# A nanobody against a DUF5348 domain-containing protein

A tyrosine sits on a strand in the middle of this site, offering a binder both an aromatic ring and backbone hydrogen-bonding partners. It belongs to the target, a DUF5348 domain-containing protein. All structures and binding outcomes here are computer predictions, not measurements.

Target sequence: MVNIYRGTLVLNELGRYEIDGTSIYFTSGDQIEYLVNKVWKISRVEHNGEDYYLVADPGLKMLGLTARARI

Starting nanobody: EVQLVESGGGLVQPGGSLRLSCAASGRIGVGAVIGWFRQAPGKGRELVASIRLNGGGTYYPDSVEGRFTISRDNAKRMVYLQMNSLRAEDTAVYYCAARDGDPYSSEWVYWGQGTQVTVSS

Computed backbone of the complex, before any changes:
Amino acid sequence: MVNIYRGTLVLNELGRYEIDGTSIYFTSGDQIEYLVNKVWKISRVEHNGEDYYLVADPGLKMLGLTARARI
Amino acid sequence: EVQLVESGGGLVQPGGSLRLSCAASGRIGVGAVIGWFRQAPGKGRELVASIRLNGGGTYYPDSVEGRFTISRDNAKRMVYLQMNSLRAEDTAVYYCAARDGDPYSSEWVYWGQGTQVTVSS
């Protein structure tokens, strides 16, 4: 069974981006779906030594994006 | 951090079946891997099943392949180990453990308290 968790990305107490209200977080190597200009995009999440970033949109700030996870 | 609580252990006859449950609470990575380990007296911990929460990929060593099945219910935050055709050699404390799906780490960081499984006539 696949569940969809959707919400705003926030930083959690582990220093990882989490879908707010879900306790589901992303780390290096994870796939994420995120909303840019009303269009859903897909990327891998990686870490550059200072912050996590989206490989498909490396300059886009992850904090505050609408994102979802299918798990 | 995630907390893990096992249940379902007990005494069972050879050839019998038992289902273990692992309840997970707290923060969990979308790519986390949950595993079942066992430890018999005087032996090291042995991974007997694992499941990736994202995508459901599973692993079993040869010693339990075809007899043990790991499954998950992500909505209930539960992971299960169905153990069939049990043998005396399966007697052990069974532990639920978790790690991130991080490709740079294979460390099982979070562990439950363990639940005893005894296979005896």

Residues are numbered sequentially along each chain, without an antibody numbering scheme. At the start, the nanobody's CDR1 loop runs along that tyrosine, target Y25, with CDR3 near target R16 and CDR2 near target I71. Each round makes mutations in the template, the best design so far.

## CDR3 near the target's R16

Should D100F, in CDR3, be considered a gain-of-binding mutation? No, it is predicted to lose binding. The aspartate forms a salt bridge with target R16, hydrogen-bonds to Y25 and lies against Y25 and T27. Phenylalanine can make neither polar bond, and the model finds no reliable placement for the variant.

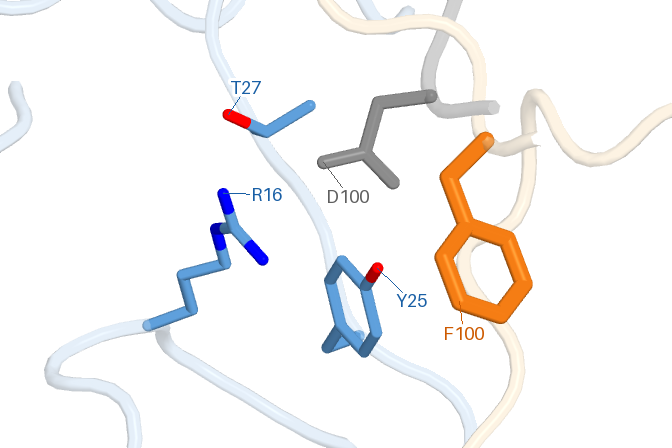
D100F with target R16, Y25 and T27, showing the old side chain in gray, the new one in orange and target residues in blue. The close-ups each come from a single predicted structure, whose polar contacts are dashed; the discussion ignores those that don't recur across predictions.

## CDR1 and CDR2, from the target's S23 to I71

Are I28L and G29R in CDR1, together with N54D in CDR2, good or bad for binding? Good, by prediction, and all three enter the template. L28 keeps the backbone hydrogen bonds to target S23 and Y25. Where glycine only grazed Y25, R29 rests against target Y25, T27 and D30 and forms a salt bridge with D30. Position 54 loosens its contact with target I71.

Elsewhere, nanobody R72 and N74 gain hydrogen bonds to target I71 and Y5 respectively, while D100 loses its hold on R16 and Y25. This round alone cannot assign credit to any one mutation.

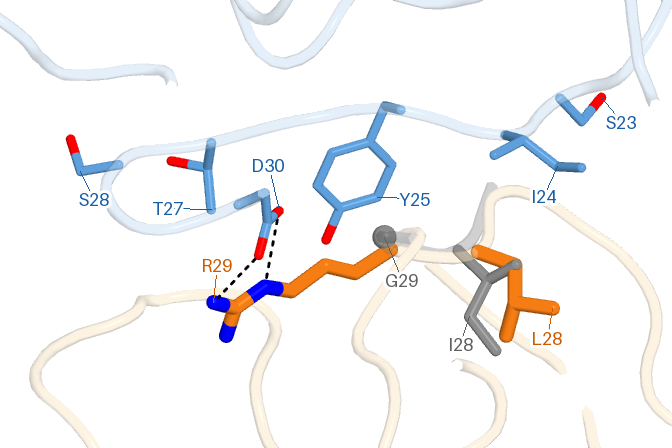
I28L and G29R with target S23, Y25, T27 and D30.

Is binding enhanced by L53I in CDR2? Yes, predicted binding is greatly enhanced, and I53 joins the template. Both isomers only brush target I71, so the contacts do not explain the gain. Isoleucine branches closer to the backbone and may shape the loop differently.

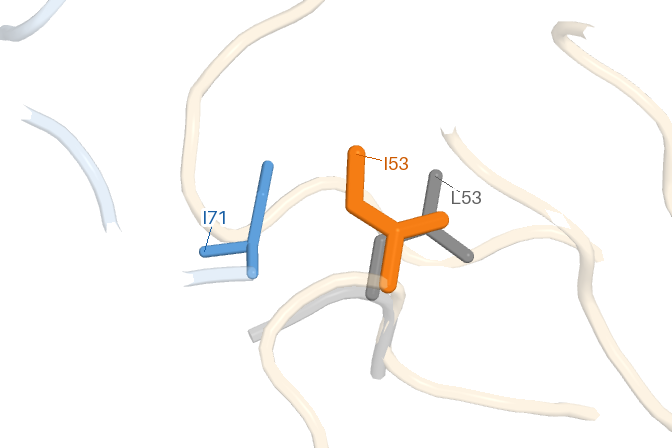
L53I beside target I71.

Is R29Y harmful or helpful? Very harmful, the model suggests. Tyrosine has a broad surface but no positive charge to pair with target D30, and no dependable complex emerges to replace arginine's contacts.

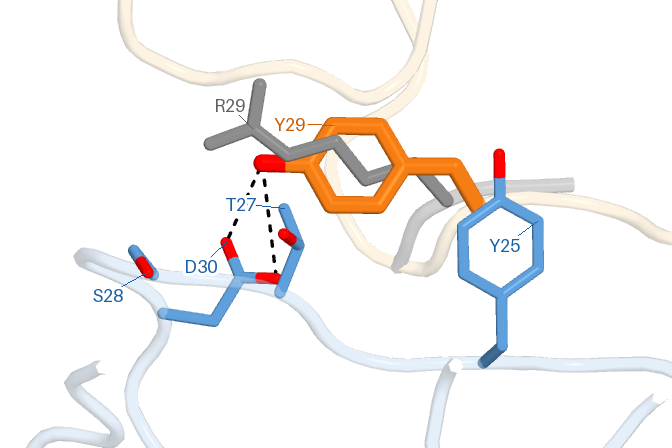
R29Y with target Y25, T27, S28 and D30.

Compared with the template, does G26E in CDR1 improve binding? No, predicted binding declines sharply. The glycine only skims target S23, and the variant has no convincing pose. Perhaps the loop needs glycine's flexibility, or tolerates added bulk or charge poorly.

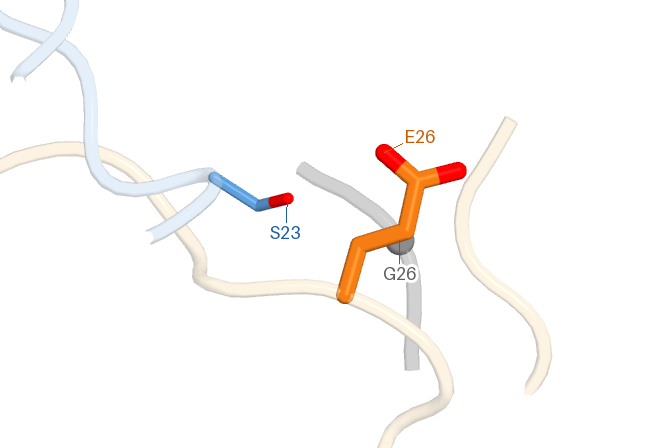
G26E, laid onto the template's pose, beside target S23.

Does R29L count as a gain-of-binding mutation? No, it is expected to lose much binding. Leucine could mimic arginine's hydrocarbon stem against target Y25 but cannot pair with D30, and the model cannot dock this variant with confidence.

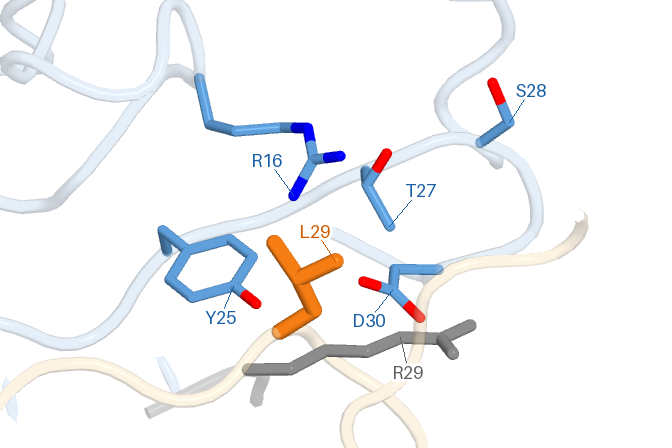
R29L, laid onto the template's pose, with target Y25, T27 and D30.

Is I53D good or bad for binding? Very bad, in the prediction. A charged group replaces the hydrophobic side chain near target I71, leaving the pose uncertain. So light a contact hardly explains this, and the cause may lie within the nanobody.

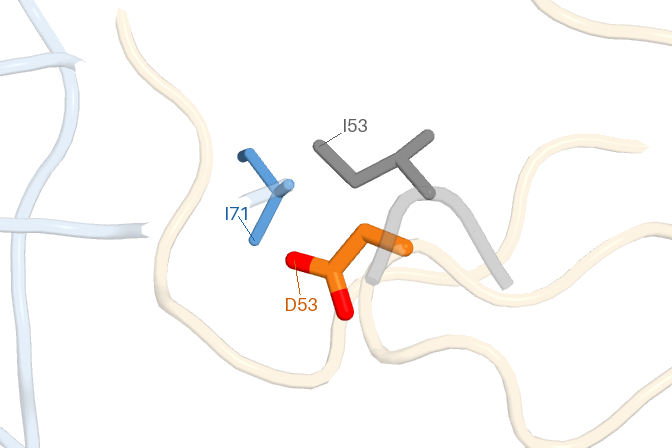
I53D, laid onto the template's pose, beside target I71.

Does L28T enhance binding? No, computed binding is greatly diminished. The backbone bonds to target S23 and Y25 survive, but nanobody R27 loses contact with target L14 and S23, and nanobody V30 with target I24. The larger, nonpolar leucine may help hold its neighbours in place.

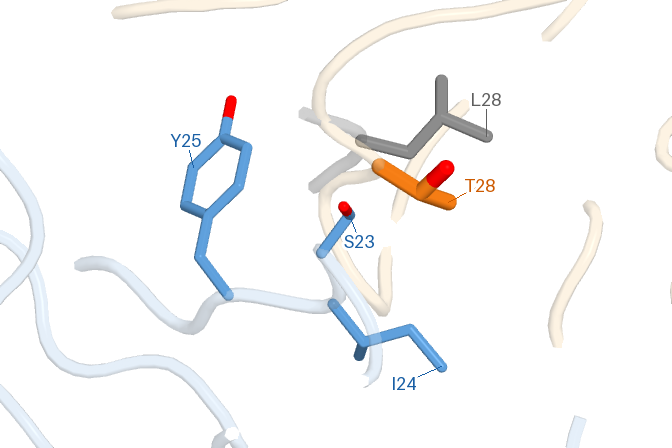
L28T along target S23, I24 and Y25.

Is I53V harmful or helpful? Strongly harmful, according to the model. Valine still grazes target I71, yet the same contacts of nanobody R27 and V30 disappear as with L28T. Valine shares isoleucine's branching, so branching alone seems insufficient and length probably matters too.

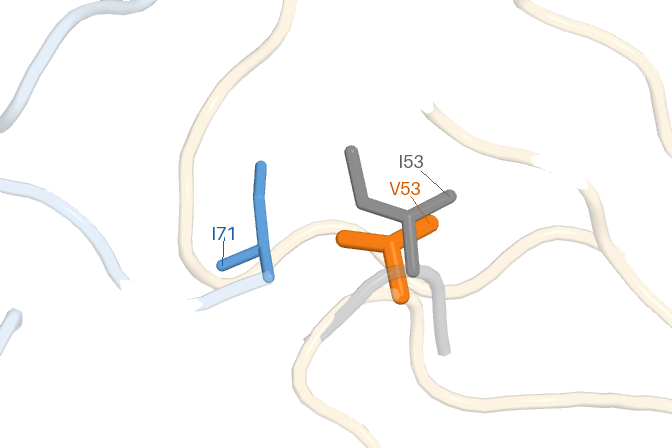
I53V beside target I71.

Does R29S improve on the template? No, predicted binding falls steeply. Serine reaches target Y25 but loses T27 and the D30 salt bridge. Nanobody V30 also leaves target I71, and P103 leaves T27. New contacts, from the backbone of nanobody G31 to D30 and from D100 to T27, do not compensate.

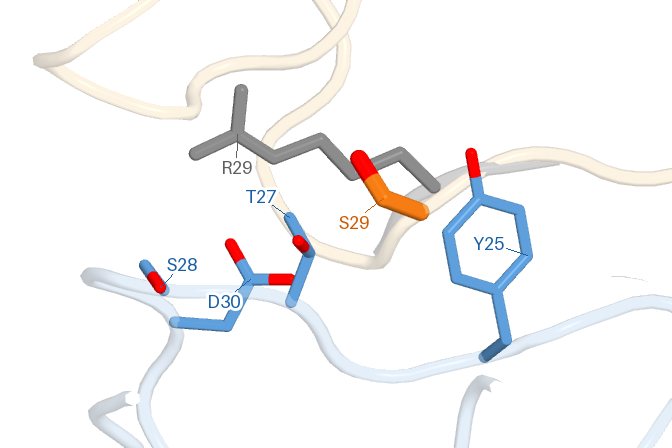
R29S with target Y25, T27, S28 and D30.

Should V30T, in CDR1, be considered a gain-of-binding mutation? No, the modelled loss is large. Valine nestles among target I24, F26, D30 and I71. Threonine keeps the backbone bond to Y25 and the contacts with F26 and D30, but loses both isoleucines. Its shape is similar, so its hydroxyl probably suits this largely hydrophobic patch poorly.

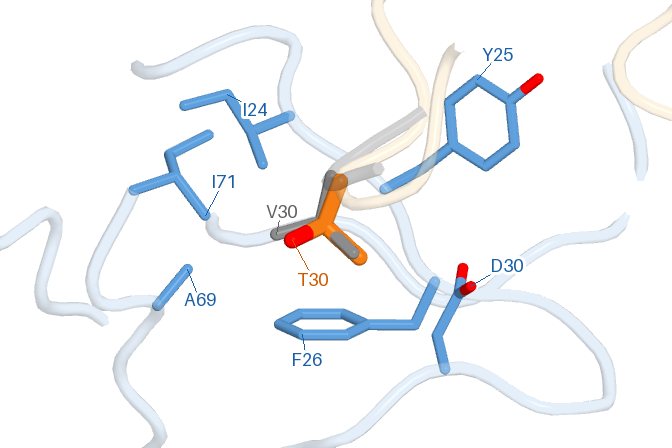
V30T among target I24, Y25, F26, D30 and I71.

Is I53P good or bad for binding? Very bad, by prediction, with no trustworthy pose. Isoleucine's faint contact with target I71 offers little explanation, though proline restricts the backbone and could distort CDR2.

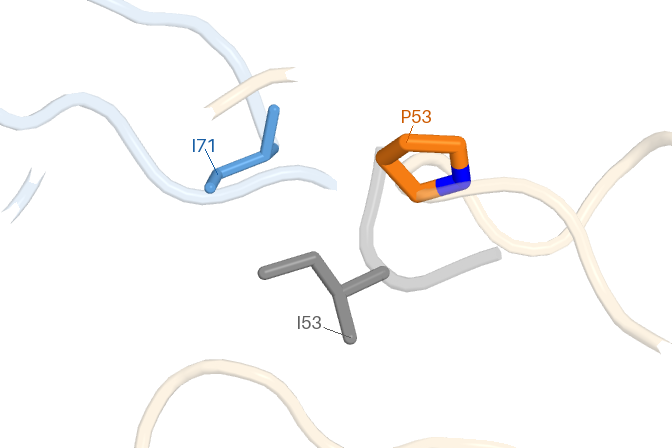
I53P beside target I71.

Is binding enhanced by R29G, a return to the starting residue? No, it is predicted to be much diminished. Glycine only brushes target Y25, giving up T27 and D30, and nanobody P103 slips off T27. Nanobody D100 regains its bonds to target R16 and Y25, to no avail. This reversal isolates arginine's value in the current template.

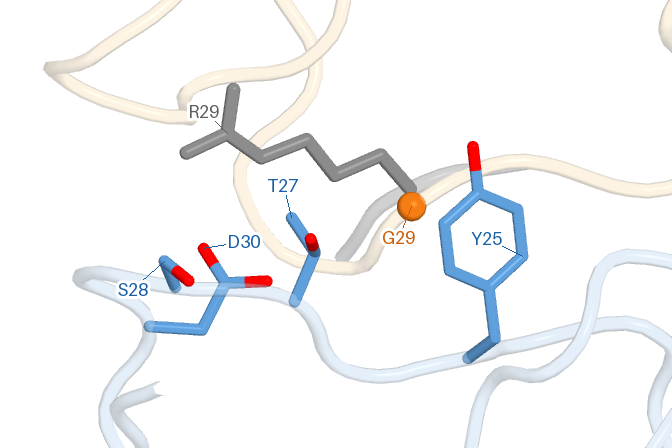
R29G with target Y25, T27, S28 and D30.

## CDR3 near the target's T27 and S28

Is D102P harmful or helpful? Very harmful, the prediction indicates. The aspartate lightly touches target R16, whereas proline grazes T27 and S28. Nanobody P103 loses target T27, and nanobody R27 loses target L14. A second consecutive proline may force an unsuitable bend in CDR3.

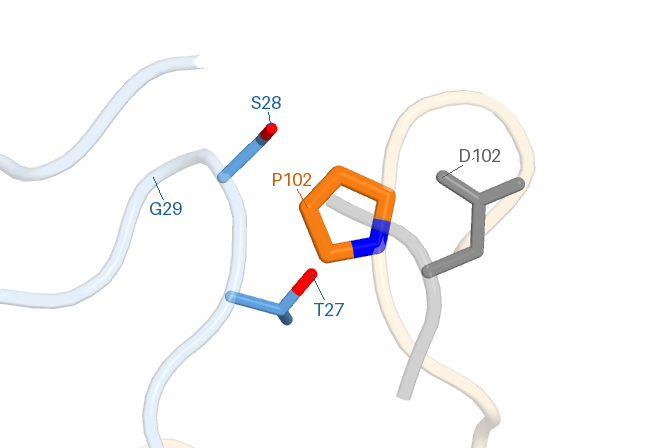
D102P near target T27 and S28, with the template laid onto the new pose.

## CDR1, from the target's E18 to D30

Compared with the template, does R27N improve binding? Yes, predicted binding improves, and N27 is carried forward. Arginine spreads across target N12, E13, L14, S23 and Y25, with salt bridges to E13 and E18. Asparagine keeps only L14 and Y25 and hydrogen-bonds to E18. Counting contacts would mislead here. One possible reason is that a short side chain costs less to hold still.

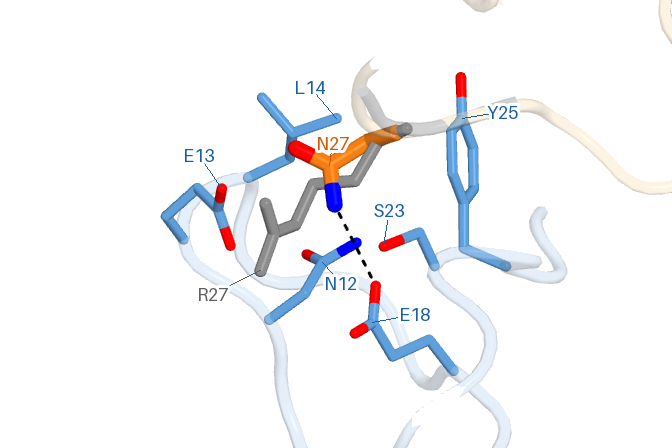
R27N among target N12, E13, L14, E18, S23 and Y25.

Is L28A a gain-of-binding mutation? No, a large loss is predicted, and the pose becomes unreliable. Alanine could in principle make leucine's backbone bonds to target S23 and Y25. As with threonine, the missing hydrophobic bulk may leave the loop poorly supported.

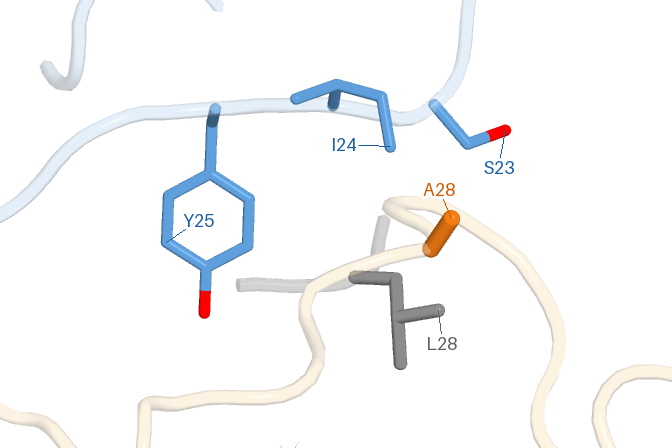
L28A along target S23, I24 and Y25.

Are G26T, R29H and I53L together good or bad for binding? Very bad, in the model, which settles on no credible complex. Threonine adds bulk near target S23, and leucine undoes the earlier gain near I71. Histidine, shorter and mostly neutral, replaces an arginine that now bonds to target S28's backbone as well as D30. Any of the three could contribute.

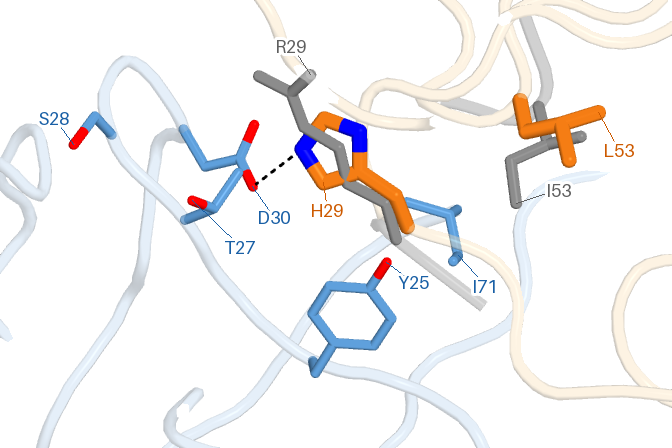
R29H and I53L with target Y25, T27, S28, D30 and I71.

Is binding enhanced by G31S in CDR1? Yes, it is predicted to be enhanced, and S31 enters the template. Glycine has no consistent contact with the target, while serine hydrogen-bonds to target D30. A small donor plausibly suits this carboxylate, giving it a second partner beside nanobody R29.

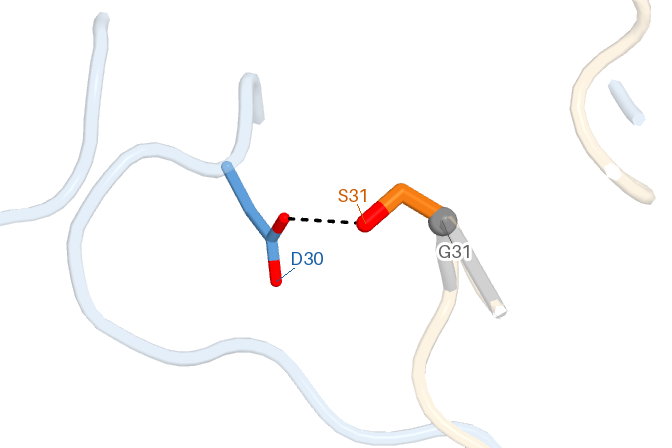
G31S beside target D30.

## The whole interface

The best design carries R27N, I28L, G29R, G31S, L53I and N54D. Its interface is modelled with confidence, and its predicted binding is far better than the starting nanobody's.

Final nanobody: EVQLVESGGGLVQPGGSLRLSCAASGNLRVSAVIGWFRQAPGKGRELVASIRIDGGGTYYPDSVEGRFTISRDNAKRMVYLQMNSLRAEDTAVYYCAARDGDPYSSEWVYWGQGTQVTVSS

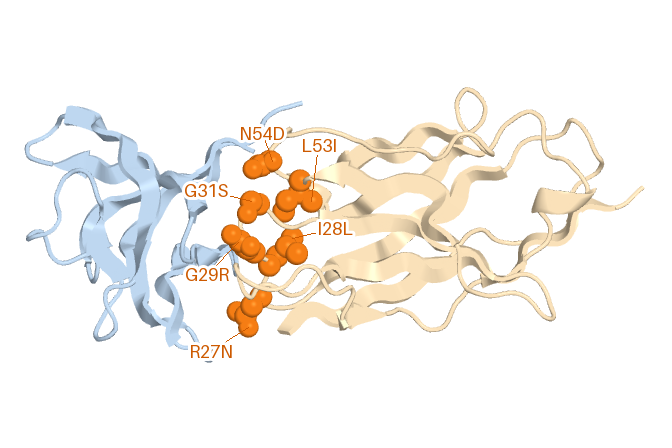
The final complex, with the target in pale blue, the nanobody in pale orange and the side chains that differ from the start as orange spheres.

The predictions favor a CDR1 whose backbone pairs with target S23 and Y25 through positions 28 and 30, with a sizeable hydrophobic residue at 28 and valine at 30 against target I24, F26 and I71. They favor arginine at 29 and serine at 31 to engage target D30, and a compact asparagine at 27 for target E18. Isoleucine is preferred at 53, although it hardly meets the target. Around this core, framework R72, N74, A75 and R77 hydrogen-bond to target I71, Y5 and T22, while CDR3's P103 rests on target T27 and S28.

The predictions argue against replacing the nanobody's R29, shrinking L28 or making V30 polar. They also disfavor glutamate at 26, phenylalanine at 100, proline at 102, and every alternative to isoleucine tried at 53.